Scientist: How does a small protein grip an exposed strand edge, hydrophobic patches and scattered charges all at once? That is the problem posed by this AB hydrolase-1 domain-containing protein from Thermus.

The target sequence is: MAFAEGALDALKVAFQEGARSLVLLSPVLFRDALLSARLGALRFGLERGGVEGFARVGRALFFGALSAGSEEVYEAWKEGLSEAGLWRWLGRLEALADERRWLRGTAARVLVVQGALDAFTPPLHGAKVADFAKGEALRFVVDEAGHLVPWEAQEEVRDLVADFLLGEGFRPLPGGLAL

The starting 73-residue minibinder is: MFRRIRLYEYRRDRDGRLLVEVYEYEYERRRSRPRFRSPRERVRAFVRELERPLRSAGIDLPVNFPLDMFPPR

Predicted starting complex, target first:
């Protein structure tokens, strides 16, 4: 199981070790023009206003404008930030190649979980990741959650991940409807 | 309290064509009080709550959560 940019190392291990299942939470596996622009905005915020400048841009990208239930997560996230950590993070993301190719090389079942309000790696970004899966892929988009979906929707993500890994099928949730 | 969750199921047919089916669920949230306030404590709690039932089923769950945007460990 991996979060965000941790998805690359998890993919490499899954490819090398022959893992049966792979869980990706808000995966960041490639850069298109829009993600590059969002990274540029975050870099500009950090350069002009330090941690607070980064966090103001990150508020919009990671939590969305309508994420009222995420105030606690945003404040806890902002409190944990450091300039040195943010510069390392930006350097890592700006060096990211298109790493979705690793999904072509594994037969693992793939779970992707995203927040609907994620403006950093929005639902379409996760769809472009899931499309690379060689075998079965499931992608869940959780309403009223942003980029930090395992913290903003901790109960939902826990239950989704557990059901996926225990092999209970894709419809264990109460009240599910086919579209 | 309910939260909507959309599921996209990706499968390949015999011709290699990608099939995507879409479902919508309502998830009933249980009220729980957070015991942990730091990002590390939240990550540790989340991982522990998930690992316990998986370990009982004999499933090992390697975790990769980069914390550069959070304090180390």
């Amino acid at each position: 199981m991996a979060f965000a940019e941790g998805a690359l190392d998890a993919l490499k291990v899954a490819f090398q070790e022959g893992a049966r299942s792979l869980v990706l939470l808000s995966p960041v596996l490639f850069r298109d023009a829009l993600l590059s622009a969002r990274l540029g905005a975050l870099r500009f915020g950090l350069e002009r206003g330090g941690v607070e400048g980064f966090a103001r841009v990150g508020r919009a990208l990671f939590f969305g404008a309508l994420s009222a239930g995420s105030e606690e997560v945003y404040e806890a996230w902002k409190e944990g930030l450091s300039e040195a950590g943010l510069w390392r993070w930006l350097g890592r993301l700006e060096a990211l190649a298109d790493e979705r190719r690793w999904l072509r090389g594994t037969a693992a079942r793939v779970l992707v979980v995203q927040g609907a309000l994620d403006a950093f790696t929005p639902p379409l970004h996760g769809a472009k990741v899931a499309d690379f899966a060689k075998g079965e892929a499931l992608r869940f988009v959780v309403d009223e959650a942003g980029h930090l979906v395992p913290w903003e929707a901790q109960e939902e993500v826990r239950d989704l991940v557990a059901d996926f890994l225990l092999g209970e099928g894709f419809r264990p949730l109460p009240g599910g409807l086919a579209l | 309290m309910f939260r909507r969750i959309r599921l996209y199921e990706y499968r390949r047919d015999r011709d290699g064509r990608l099939l995507v089916e879409v479902y919508e669920y309502e998830y009933e949230r249980r009220r729980s009080r957070p015991r942990f306030r730091s990002p590390r404590e939240r990550v540790r709690a989340f991982v522990r709550e998930l690992e316990r039932p998986l370990r009982s089923a004999g499933i090992d769950l390697p975790v990769n959560f980069p914390l550069d945007m959070f304090p180390p460990r």

Colleague: The binder's first strand pairs with a target strand, while its helix and final loop cover neighboring surfaces. These structures and binding effects, however plausible, are computed rather than measured. Each variant is compared with the parent, the best design so far.

Scientist: Take L7D/Y8D/D68N. In the first strand, Leu7 touches target Leu138 and Phe140, and Tyr8 lies against target Arg139 and Val141. The binder's loop residue Asp68 forms salt bridges with target Arg88 and Arg92.

Colleague: Predicted affinity decreases sharply, and no reliable pose emerges. Putting charges where the strand packs is probably costly, though the loop edit may contribute.

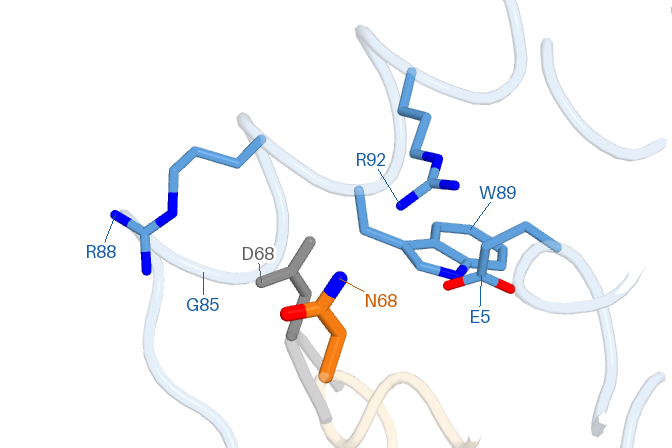
D68N near target Arg88, Trp89 and Arg92, with the old side chain gray, the new one orange and target residues blue. Here and below, any dashes link polar atoms that lie close in one sampled model; the text counts only contacts that most of the models share.

Scientist: What about the loop edits R30S/F70N? Arg30 bonds through its backbone to target Glu155, near target Arg158, and Phe70 touches target Trp77 and Leu148.

Colleague: Predicted binding is essentially unchanged, so the parent stays. Ser30 keeps the backbone bond, and Asn70 hydrogen-bonds to target Arg88, which loses its bridge to binder Asp68. Gains and losses may cancel.

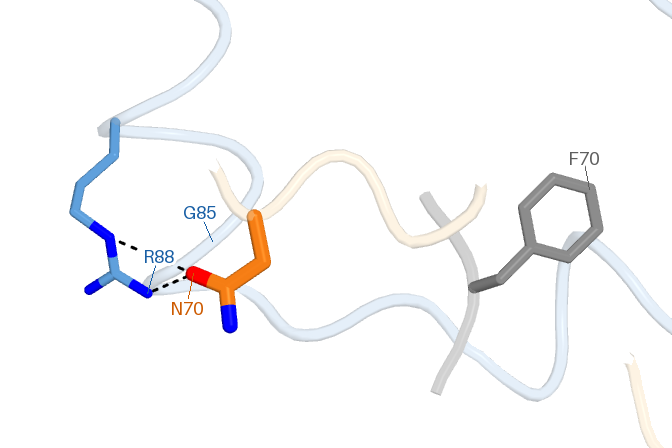
F70N near target Gly85 and Arg88, with the old binder laid onto the new pose.

Scientist: And Y23P/E24D, in the second strand? Tyr23 has no lasting contact, and Glu24 only grazes target Gly175, Leu177 and Leu179.

Colleague: This variant is less likely to bind, by the model, and its placement is uncertain. Proline lacks a backbone NH and may distort the strand.

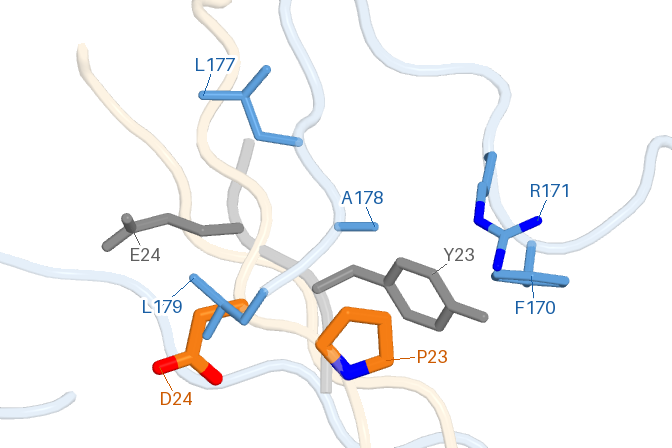
Y23P/E24D laid onto the earlier pose, near target Phe170, Arg171 and Leu177.

Scientist: In Y25F/M69E, second-strand Tyr25 starts against target Arg171, and loop residue Met69 among target Phe54, Phe62, Trp77 and Trp89. What follows?

Colleague: Predicted affinity holds about level, and neither edit is kept. Phe25 reaches target Phe140, Phe170 and Pro172, while Glu69 finds no stable partner. New packing, also from binder Phe70 and Pro72, may offset losing methionine.

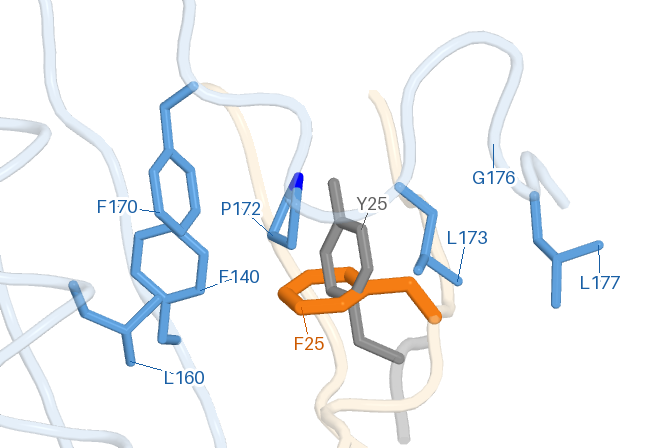
Y25F beside target Phe140, Phe170 and Pro172.

Scientist: Suppose R30S, by target Glu155, comes with a change to the leucine on target Leu138 and Phe140: L7Y/R30S.

Colleague: The parent stays, as predicted binding is about the same. Ser30 retains its bond, and Tyr7 trades target Leu138 for Pro172 while keeping Phe140, apparently an even exchange.

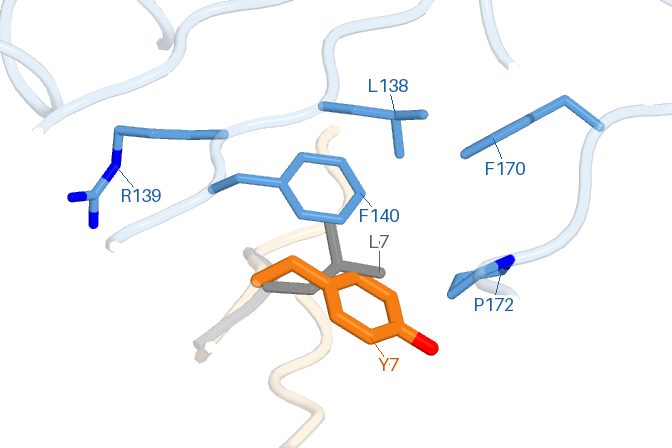
L7Y near target Leu138, Phe140 and Pro172.

Scientist: How does Y8Q/R12L/F70V fare? Tyr8 covers target Arg139 and Val141, first-strand Arg12 bonds to target Asp131's backbone, and Phe70 meets target Trp77 and Leu148.

Colleague: Predicted binding is greatly reduced, with no dependable pose. Losing two aromatic rings could explain it, but no edit is isolated.

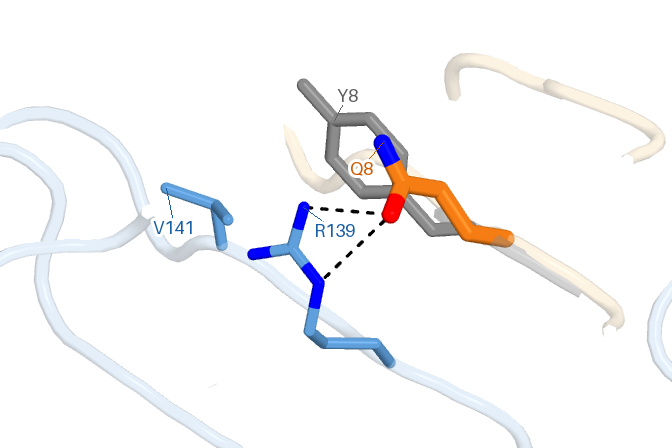
Y8Q beside target Arg139 and Val141.

Scientist: Consider L18W/E49G/I59F. Second-strand Leu18 touches target Asp131, helical Glu49 pairs with target Arg158, and loop residue Ile59 brushes target Leu165 and Leu166.

Colleague: Predicted affinity decreases. No trustworthy pose shows why, though glycine removes a salt bridge and may loosen the helix.

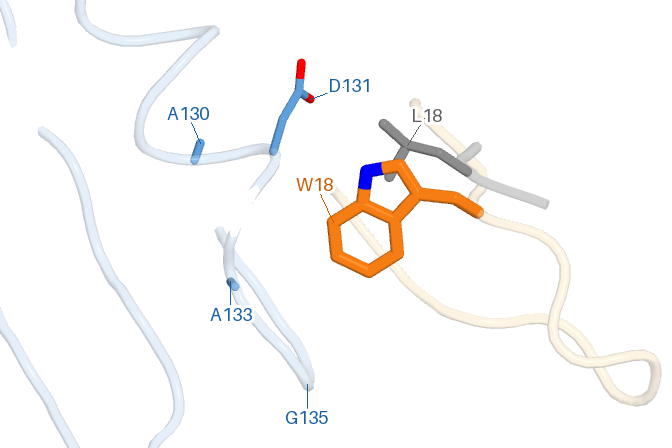
L18W near target Ala130 and Asp131.

Scientist: What of E9V/Y25F/E51R? First-strand Glu9 touches target Leu138 near target Glu136, Tyr25 rests on target Arg171, and helical Glu51 has no regular target partner.

Colleague: Predicted affinity increases greatly, making this the parent. Val9 still touches target Leu138, Phe25 meets target Phe140, Phe170, Gly176 and Leu177, and Arg51 makes no lasting contact. Relief of charge repulsion and better hydrophobic packing are plausible reasons, but their shares are unknown.

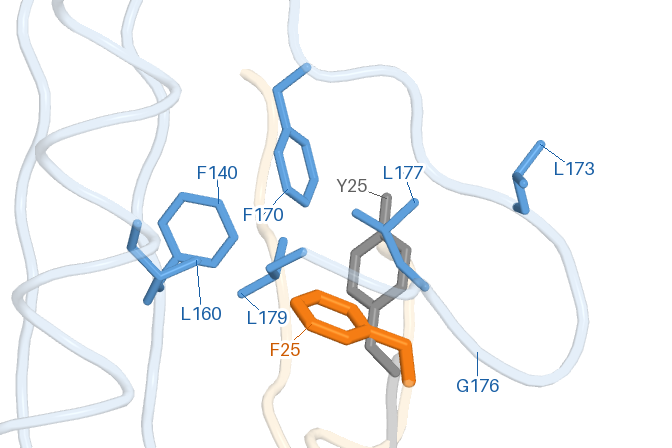
Y25F among target Phe140, Phe170, Gly176 and Leu177.

Scientist: Then I5Q/F25M? Phe25 occupies that patch, and first-strand Ile5 touches target Phe140, Val142 and Glu156.

Colleague: The modelled interface deteriorates. Met25 still reaches both target phenylalanines. Gln5 bonds to target Asp143's backbone, but binder Arg4 loses its own bond there, suggesting disturbed strand pairing.

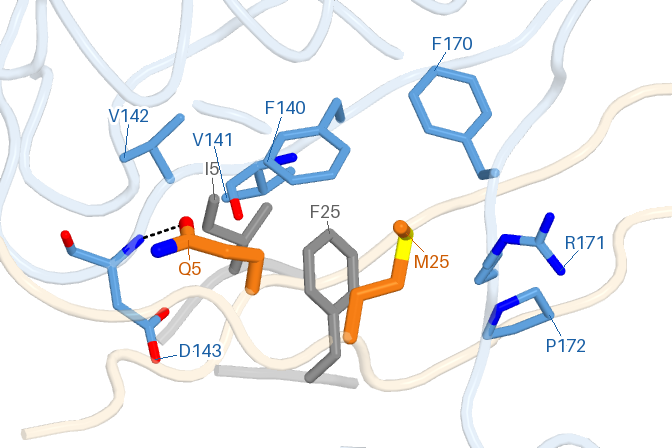
I5Q/F25M near target Phe140, Val142, Asp143 and Phe170.

Scientist: How about Y27Q/L61Y/N64Y? Second-strand Tyr27 lies on target Glu156 and hydrogen-bonds to target Glu155 and Asp159. In the loop, Leu61 touches target Met1 and Leu165, and Asn64 pairs backbones with target Met1 and Phe3.

Colleague: Predicted binding is reduced. Both new tyrosines preserve the old contacts, and Tyr64 adds target Asp9 and Ala10. Gln27 keeps only target Glu156, so its lost bonds are a likely cause.

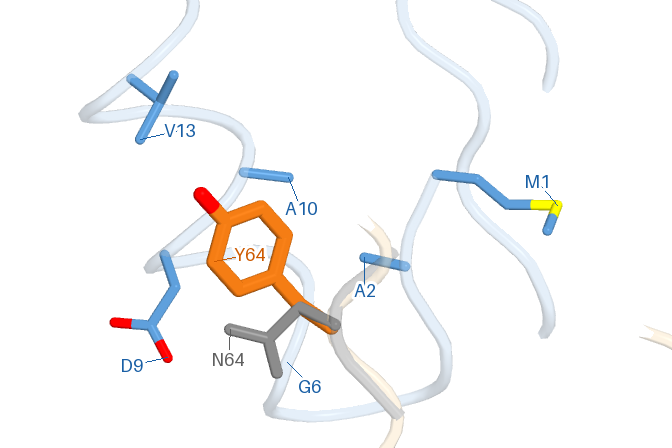
N64Y near target Met1, Gly6, Asp9 and Ala10.

Scientist: And R6I/Y8D/Y27N? Arg6 and Tyr8 pair backbones with target Val141 and Arg139, while Tyr27 spans that acidic patch.

Colleague: By the model, binding is far less likely, and the pose is unresolved. Replacing both tyrosines with short polar residues probably removes packing and weakens the strands.

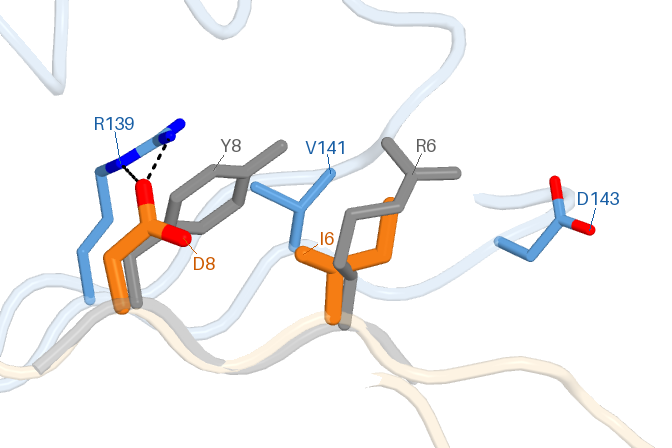
R6I/Y8D beside target Arg139, Val141 and Asp143.

Scientist: Take R3I/L50F. First-strand Arg3 forms a salt bridge with target Glu156 and bonds to the target backbone at Asp143 and Glu152. Helical Leu50 touches target Met1, Arg158, Val161 and Ala162.

Colleague: The modelled interface deteriorates severely. Ile3 keeps the packing but loses those polar bonds, and Phe50 swaps target Met1 for Val157. The missing bonds seem the likelier cause, though the ring's bulk may matter.

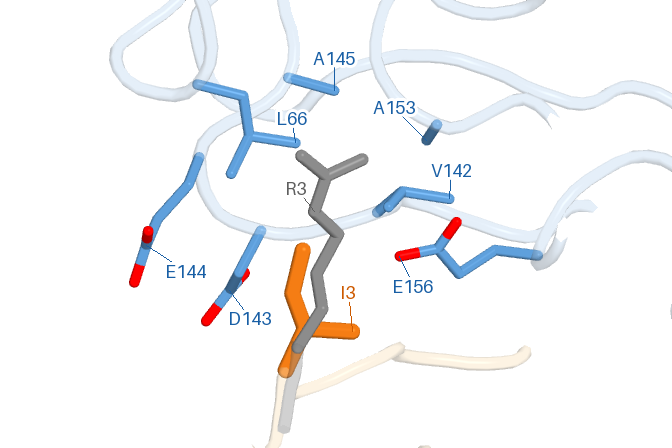
R3I near target Val142, Asp143 and Glu156.

Scientist: What happens with R42F/P71D? Helical Arg42 contacts target Trp151 and Gln154, and loop residue Pro71 touches target Trp77, Gly80 and Leu81.

Colleague: Predicted binding is much improved, and both edits carry forward. Phe42 lies against target Pro150, Trp151 and Gln154, while Asp71's backbone bonds to target Ser82 and Arg88. Binder Arg33 also gains hydrogen bonds. The ring may suit that largely nonpolar patch, and the loop may settle better, but either edit could dominate.

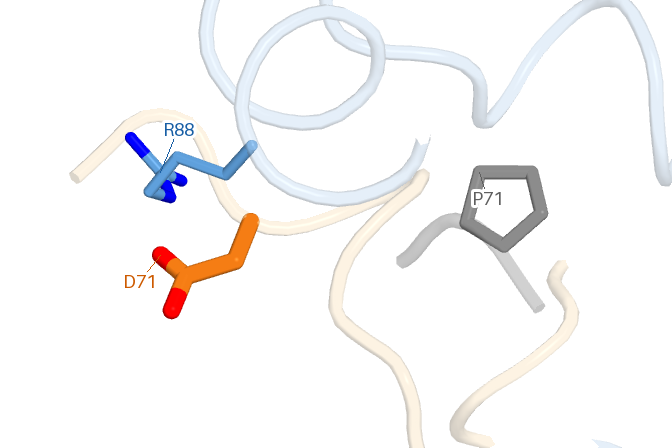
P71D near target Arg88, with the old binder laid onto the new pose.

Scientist: From there, L7V/F70K? Leu7 touches target Leu138 and Phe140, and Phe70 now rests on target Trp77, Gly80 and Leu81.

Colleague: There is a decrease in predicted affinity. Val7 loses target Leu138, and Lys70 loses target Trp77 despite new backbone bonds to target Gly80 and Ser82. Binder Asp68 and Met69 lose polar bonds too. Earlier edits shed the same two packing contacts harmlessly, so those losses alone don't explain it.

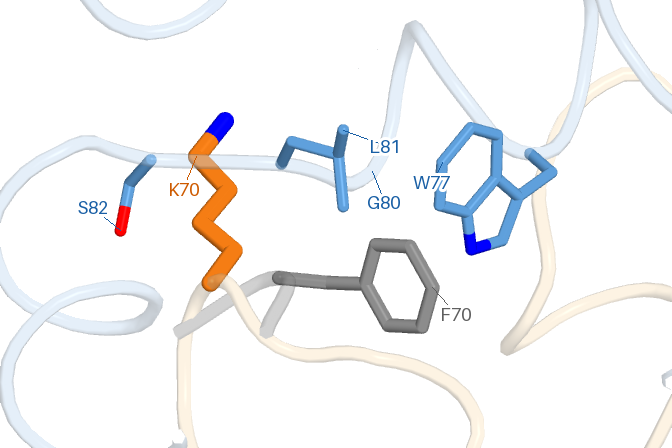
F70K near target Trp77, Gly80, Leu81 and Ser82.

Scientist: And the loop edits R35Y/L61W/R73W? Arg35 forms a salt bridge with target Glu72, Leu61 touches target Met1 and Leu165, and Arg73's backbone bonds to target Arg88.

Colleague: Together they reduce predicted binding. Both tryptophans keep the old contacts, while Tyr35 touches target Glu72 without the charge pairing, which may account for the loss.

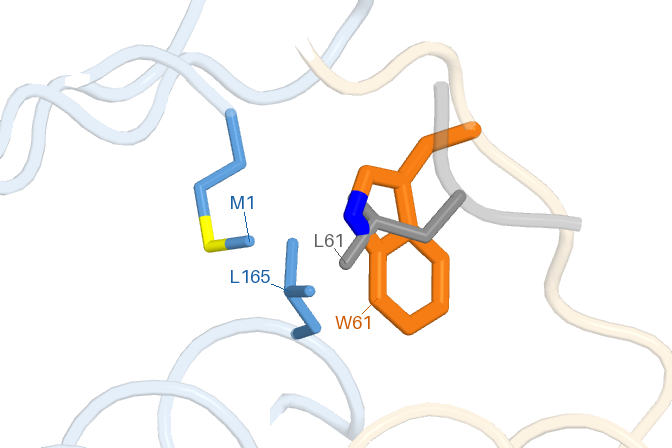
L61W beside target Met1 and Leu165.

Scientist: Which design comes out best overall?

Colleague: The one combining E9V/Y25F/E51R with R42F/P71D, whose predicted binding is far better than the start's.

Its sequence is: MFRRIRLYVYRRDRDGRLLVEVYEFEYERRRSRPRFRSPREFVRAFVRELRRPLRSAGIDLPVNFPLDMFDPR

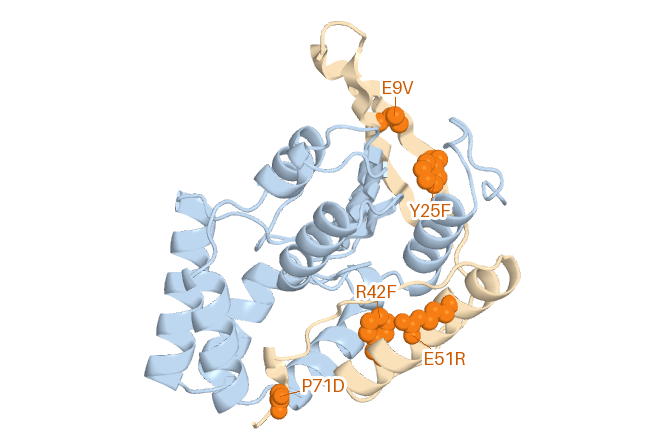
The final complex, with the target pale blue, the binder pale orange and side chains that differ from the start as orange spheres.

Scientist: So what does this target want from a binder?

Colleague: The predictions favor a strand paired along target Ala137 to Asp143, with binder Arg3 supplying charge and hydrogen bonds, Ile5 and leucine or tyrosine at 7 supplying packing, and aromatic Tyr8 followed by uncharged Val9. They also favor binder Phe25 and Phe42 on nonpolar patches, and Tyr27 and Arg35 beside target acids. Binder Phe46, Leu50 and Leu61 add hydrophobic contact in the model, while positions 30, 69 and 70 tolerate some polar replacements in the starting design.

They argue against aspartate at binder positions 7 and 8, proline in the second strand, short amides at 27 and bulky rings at 50 or 61. Because every variant combines edits, each single-position preference remains an inference.